# Side-chain replacements in a minibinder against a macroglobulin domain-containing protein

The target is a macroglobulin domain-containing protein from an Actinomycetota bacterium.

Target sequence: MAKKKPILQYVIMCDDVAVYQDSNKVAILGVFEQIYVEKFPAVHPKLWLLSRFTDGQGNFNTQTKIFNPEGQSIFESDKVNFELAETEVSYNINGQLVGLPLDEEGTYWVETYLEEELVNRIPFQARLTPKQEPEQNETTYH

Starting binder: MSEFELLEKVVEYFLDAYDRGENLKVLFIDDDGEVISIEFDAEEKELSVFFNGDEIEVEEDITREELKEEVRKIVREILEYMNR

A model of the two together, with the target as the first chain:
């Protein structure tokens, strides 16, 4: 069997995940690109991070890391080993992050590694909650 | 979880977003990686449905009761499509 490096089909951050019927069908609840906090430093209580690898064949490892605006690591997952028996098979990783430390306002980076090589990098923003008045047109993603 | 439980959970998420004046995006992803999204814009009171990024449905100035009924209908149709 020839080994073929998979592609990373998506990386999604969200509030909650529901898996139904089988492990390959998911409902992703509350996709977000920004986290609002009342003050820094803060701890974000819960989020889900979902990744899907496809179009590969062989055995692989993957790891997720998150970096703050200063480039310091604030989260590193365990390495996960997975097998793609054939290219039609996909592998889903549904990881819950509890208590993510957000030490400063700015752009944070979620990095995905495959076989210790960086294959994807997406940002999210951590920002102060805007001061609110009763009538306001505020938009947030959770 | 069962499809009924999922449908009711999604409805609750949209009603909570409506009540809080917050945007909400829910995605359904099938085995082939096709994506159907349901998006609520709280400022416009707008509910949109996208199939692989293409808007296939939009409801403007939606009320709370209309949102409840529309989300229930849409989720049911999505689940039927994905079980084909």
């Amino acid at each position: 069997m020839a080994k073929k490096k998979p592609i990373l089909q998506y990386v999604i951050m969200c509030d909650d995940v529901a898996v139904y019927q089988d492990s390959n069908k998911v409902a992703i609840l509350g996709v977000f690109e920004q986290i609002y906090v009342e003050k820094f430093p803060a701890v974000h209580p819960k989020l889900w991070l979902l990744s899907r690898f496809t179009d590969g064949q062989g055995n692989f490892n993957t790891q997720t890391k998150i970096f703050n605006p200063e480039g310091q690591s604030i989260f590193e997952s365990d390495k996960v080993n997975f097998e793609l028996a054939e290219t039609e098979v996909s592998y889903n990783i549904n990881g819950q992050l509890v208590g993510l430390p957000l030490d400063e306002e700015g752009t944070y980076w979620v990095e995905t590694y495959l076989e210790e090589e960086l294959v994807n990098r997406i940002p999210f923003q951590a920002r102060l909650t805007p001061k609110q008045e009763p009538e306001q047109n505020e938009t947030t993603y959770h | 979880m069962s499809e009924f439980e999922l449908l009711e959970k999604v409805v609750e998420y949209f009603l909570d977003a409506y009540d809080r004046g917050e945007n909400l995006k829910v995605l359904f992803i099938d085995d082939d990686g096709e994506v159907i999204s349901i998006e609520f814009d709280a400022e416009e009171k707008e509910l949109s449905v996208f199939f692989n990024g293409d808007e296939i449905e939009v409801e403007e100035d939606i009320t709370r009761e209309e949102l409840k009924e529309e989300v229930r209908k849409i989720v049911r149709e999505i689940l039927e499509y994905m079980n084909r």

All structures and binding effects described here are predicted by computation, and none is measured experimentally.

## 1. M1→R and I29→H

With binder replacements M1→R and I29→H, the mutant scores below the reference, the best design so far, which remains the starting binder. Originally, the terminal M1 rests on target A18, while I29, in the first strand, packs against target Y10 and I28. The mutant cannot be placed reliably, perhaps because polar side chains suit these nonpolar contacts poorly.

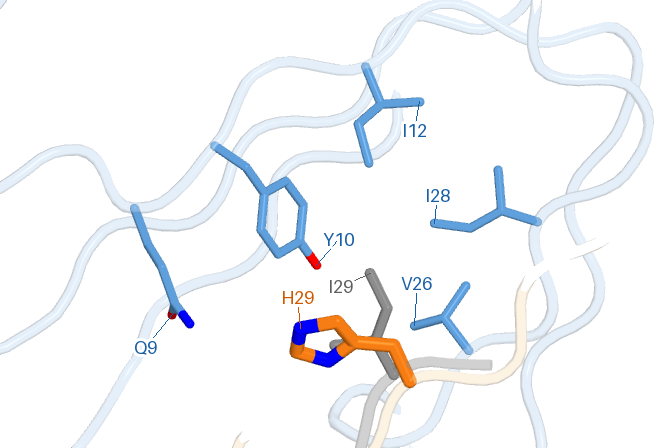
Binder I29→H beside target Y10, V26 and I28, with the old side chain gray, the new one orange and target residues blue. The close-ups each come from a single predicted structure, whose polar contacts are dashed; the text follows the consensus of the predictions, so the two can differ.

## 2. E22→D and E43→I

The loop replacements E22→D and E43→I leave predicted binding essentially unchanged and are not kept. Binder E22 only grazes target T140, and the shorter aspartate has no lasting contact. Position 43 has none with either side chain, so there is apparently little to lose.

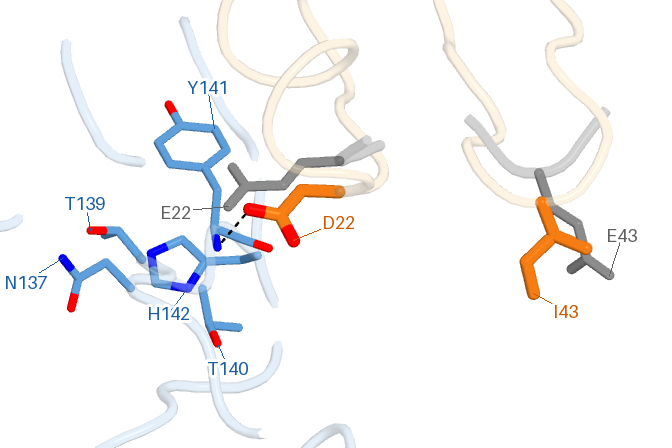
Binder E22→D and E43→I, shown with target T140, Y141 and H142.

## 3. K25→Q and D30→R

Combining K25→Q with D30→R weakens the modelled interaction, and the reference stands. In the binder's first strand, K25 forms backbone hydrogen bonds with target G30 and V31 and packs on V31, while D30 lies near target N24 and R52. An arginine might repel R52, but no dependable complex emerges to confirm this.

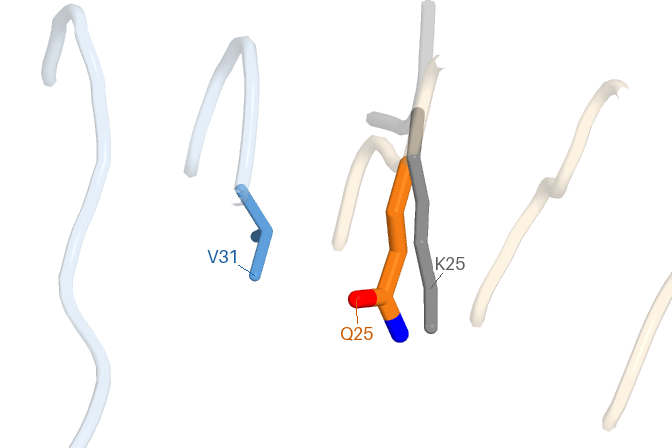
Binder K25→Q beside target V31.

## 4. E3→D and F28→M

The mutant carrying E3→D and F28→M scores level with the reference and is set aside. In the binder's first helix, D3 packs against target Y20, which E3 only brushes. The strand residue F28 rests on target Y20 and A27, whereas methionine merely skims target V26 and A27. The ring appears dispensable, although D3 could be compensating.

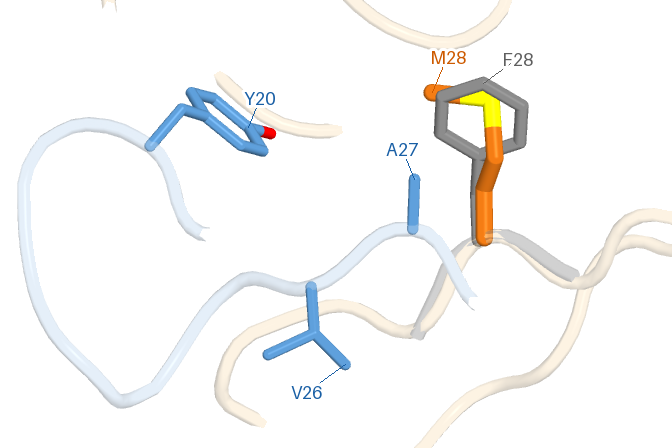
Binder F28→M with target Y20, V26 and A27.

## 5. V10→S and D32→E

Together, V10→S and D32→E make no appreciable difference to predicted binding, so neither is retained. Binder position 10, in the first helix, stays marginally in touch with target L29, and loop position 32 with target Q9 and R52. The longer acid forms no salt bridge with R52.

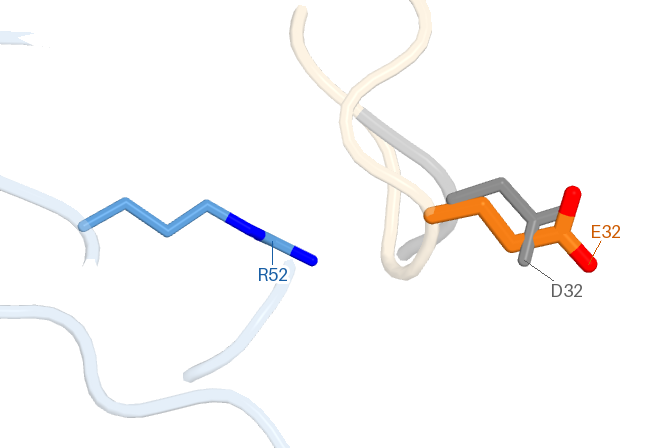
Binder D32→E near target R52.

## 6. E3→V and Y13→N

The pair E3→V and Y13→N is predicted to diminish binding and is dropped. From the binder's first helix, Y13 hydrogen-bonds to target D16 and packs on target L29, while E3 is peripheral. Asparagine may be too short to reach these partners, although the mutant's position is uncertain and valine could contribute.

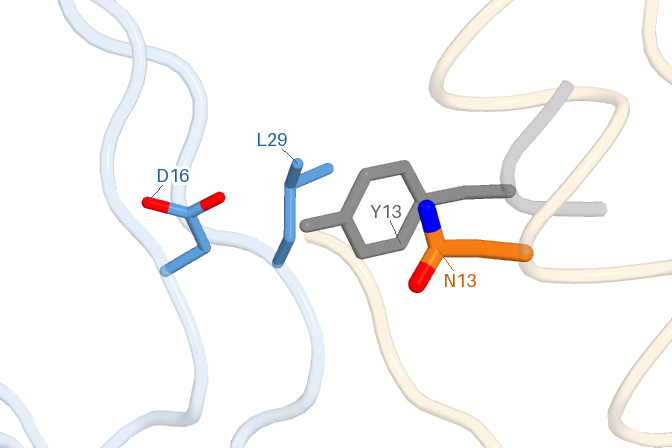
Binder Y13→N with target D16 and L29.

## 7. D31→S and E43→K

With D31→S and E43→K, the design comes out behind in the prediction and is discarded. The binder's loop residue D31 packs on target K25 and has a backbone hydrogen bond with target R52, though it also sits near the like charge of target D22. No trustworthy binding mode remains. Since binder E43 has no regular contact, losing the aspartate is the likelier cause.

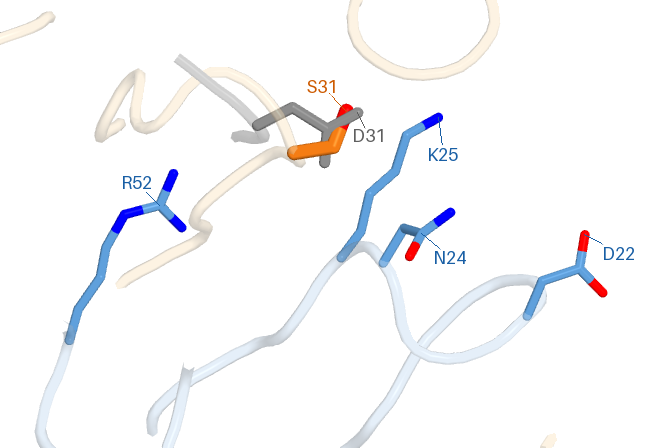
Binder D31→S among target D22, N24, K25 and R52.

## 8. K25→F and D32→Q

Introducing K25→F and D32→Q gives a weaker modelled interaction, leaving the reference in place. Binder D32 is barely engaged, whereas binder K25 lies against target V31 within the strand pairing. As with glutamine at 25, the complex is poorly defined. This suggests that lysine matters, though neither mutant changes it alone.

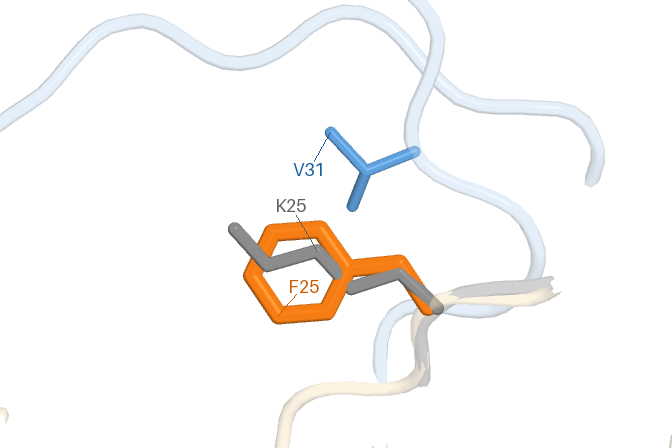
Binder K25→F next to target V31.

## 9. E3→K and E22→D

Predicted binding holds about steady with E3→K and E22→D, which are not carried forward. Binder K3 keeps only a faint contact with target Q21, and D22 again loses the slight touch on target T140. Tolerance of a charge reversal suggests that position 3 has little electrostatic role in this design.

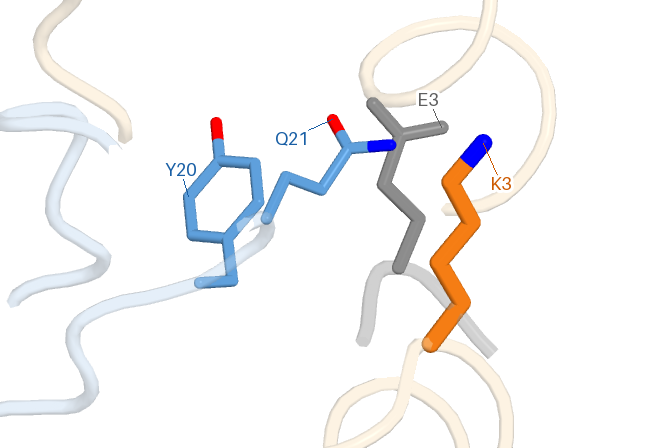
Binder E3→K near target Y20 and Q21.

## 10. E22→F and F28→M

Pairing E22→F with F28→M produces a tie in the prediction, and the reference is retained. Binder F22 finds no stable partner, while M28 lightly touches target Y20, V26 and A27. Methionine is again tolerated, so the strand may not need an aromatic ring there.

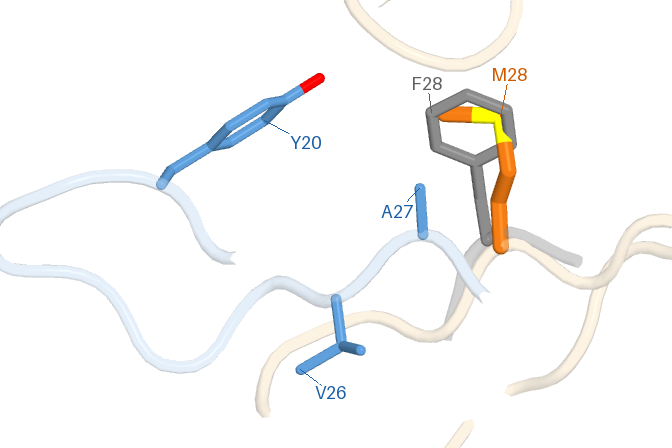
Binder F28→M alongside target Y20, V26 and A27.

## 11. V26→F and G33→H

The V26→F and G33→H mutant scores below the reference and is rejected. Binder V26 packs on target L29 amid the strand pairing, and G33, in the second strand, lies close to target Q9 and R52. Both replacements add bulk and could cause crowding, but the predicted arrangement is too uncertain to say.

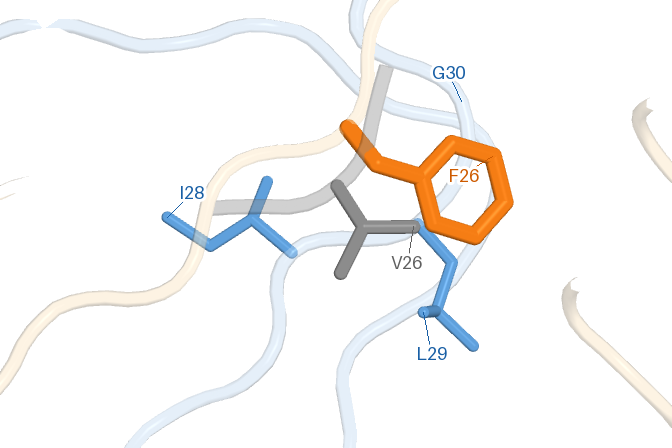
Binder V26→F with target I28, L29 and G30.

## 12. Y13→K and E22→F

Replacements Y13→K and E22→F neither boost nor diminish predicted binding noticeably, and are not adopted. Binder K13 loses the tyrosine's hydrogen bond to target D16 and only brushes target D15 and L29. Binder F22 now packs on target T140 and H142, possibly offsetting that loss, though it lacked these contacts in mutant 10.

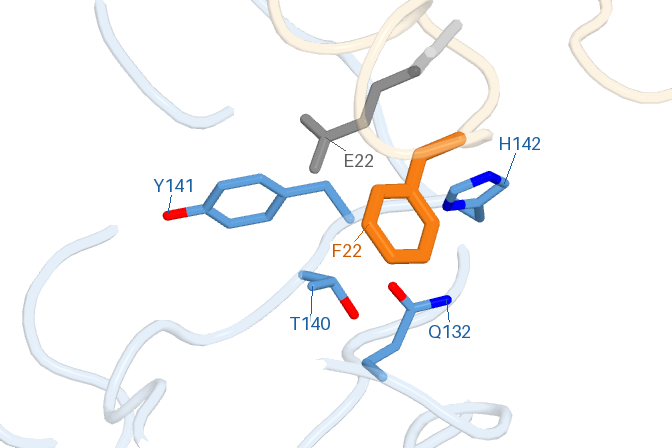
Binder E22→F near target T140, Y141 and H142.

## 13. Y13→R and L24→Y

With Y13→R and L24→Y, the modelled interaction gets stronger, and this mutant becomes the reference. Binder R13 forms a salt bridge with target D16 in place of the tyrosine's hydrogen bond. Its long reach and broad charged group may achieve what asparagine and lysine do not. In the first strand, Y24 packs on target G30 and hydrogen-bonds to its backbone, where leucine hardly made contact.

Binder M82 loses a backbone hydrogen bond with target K25, but the new polar contacts plausibly outweigh this. Their separate contributions are unknown.

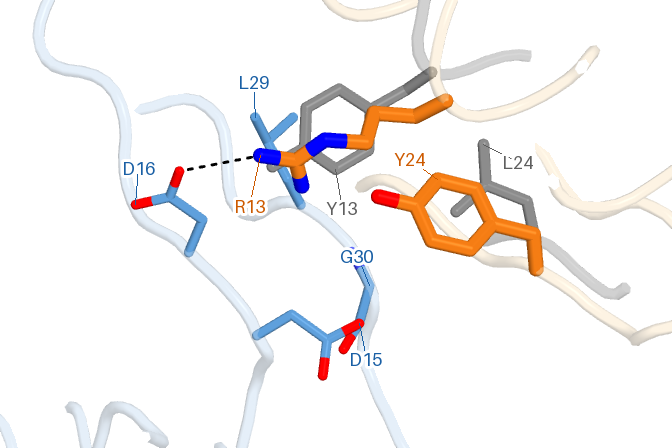
Binder Y13→R and L24→Y with target D15, D16, L29 and G30.

## 14. V26→S and L27→I

Adding V26→S and L27→I is predicted to diminish binding, so mutant 13 remains the reference. Binder I27 preserves leucine's backbone pairing with target I28 and its packing on target I28 and V31. Binder S26 hydrogen-bonds to the backbone of target I28 but gives up valine's packing on target L29.

Elsewhere, binder D31 and M82 gain hydrogen bonds, while binder M1, E3 and F28 lose contacts with target A18, Q21 and Y20, respectively. The added polar bonds seem a poor exchange for the lost packing.

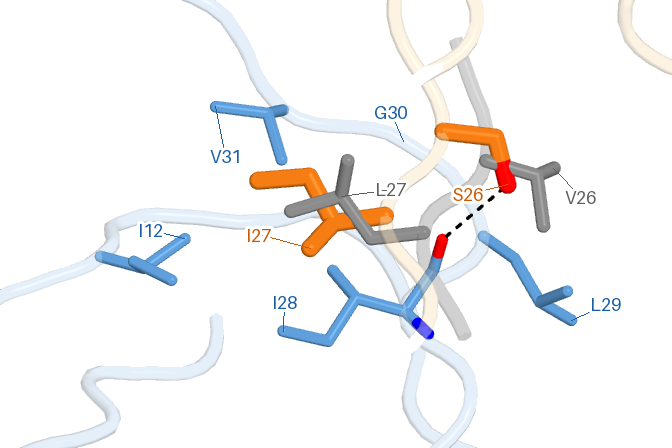
Binder V26→S and L27→I with target I12, I28, L29 and V31.

## 15. E3→Q and D31→A

The E3→Q and D31→A mutant comes out behind in the prediction and is not kept. In the current reference, binder E3 hydrogen-bonds to target Q21, which glutamine scarcely reaches. Binder A31 exchanges packing on target N24 for backbone hydrogen bonds with target N24 and R52. As with serine, removing the aspartate may be costly, although the change at position 3 confounds this reading.

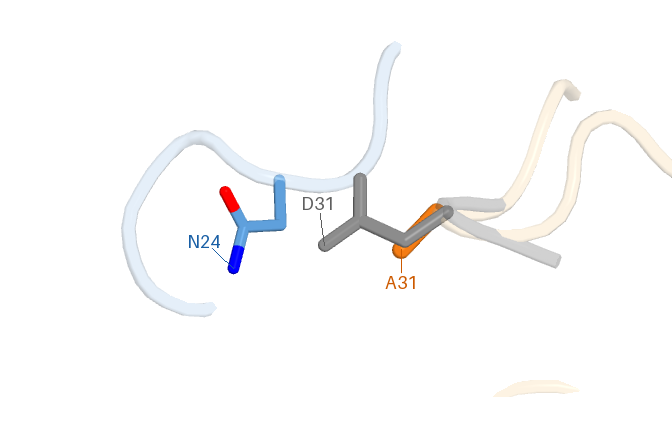
Binder D31→A beside target N24.

## 16. E3→D and N83→A

With E3→D and N83→A, the mutant scores far above the reference and replaces it. Binder E3 and N83, the latter in the second helix, both hydrogen-bond to target Q21. Their shorter replacements lose these bonds, with D3 just grazing target Y20 and A83 target K25. Binder L6 and F28 also cease packing on target Y20.

Meanwhile, binder V10 gains packing on target L29, binder I29 packs on target V26, and binder D31 hydrogen-bonds to the backbone of target N24. Releasing target Q21 may let the binder settle better along the strand, but the contacts do not fully explain so large a gain. E3→D brought no benefit in mutant 4, which hints at N83→A or the combination without isolating either.

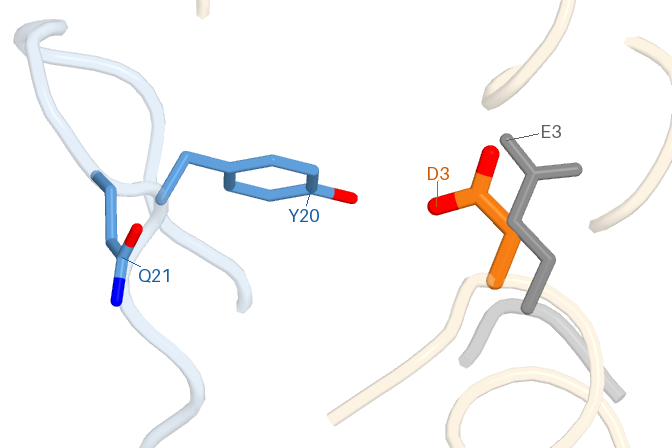
Binder E3→D near target Y20 and Q21.

## What the target wants from a binder

The best design is mutant 16, carrying E3→D, Y13→R, L24→Y and N83→A. Its interface is modelled with confidence, and it scores far above the starting binder.

Final binder: MSDFELLEKVVERFLDAYDRGENYKVLFIDDDGEVISIEFDAEEKELSVFFNGDEIEVEEDITREELKEEVRKIVREILEYMAR

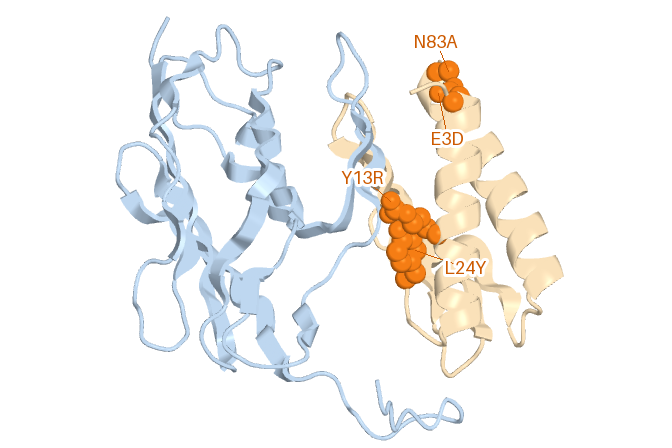
The final complex, with the target pale blue, the binder pale orange and side chains that differ from the start as orange spheres.

The predictions favor a binder strand that pairs through K25, L27 and I29 with the target backbone from V26 to V31. This strand suits lysine at 25 and aliphatic side chains at 26, 27 and 29, against target L29, V31, I28 and Y10. Tyrosine at 24 adds packing and a hydrogen bond at target G30.

On the binder's first helix, the preferred pattern is K9 and R13 forming salt bridges with target D16, with L6 covering target A18 and A27 and V10 meeting target L29. Aspartate is favored at binder 31, where it finally forms a salt bridge with target K25. Short side chains at 3 and 83 accompany the largest predicted gain, while positions 22 and 28 appear permissive.

With the caution that every replacement is tested in a pair, the predictions argue against bulky or polar residues at binder 26, histidine at 29, arginine at 30, asparagine at 13, and removal of the binder's K25 or D31.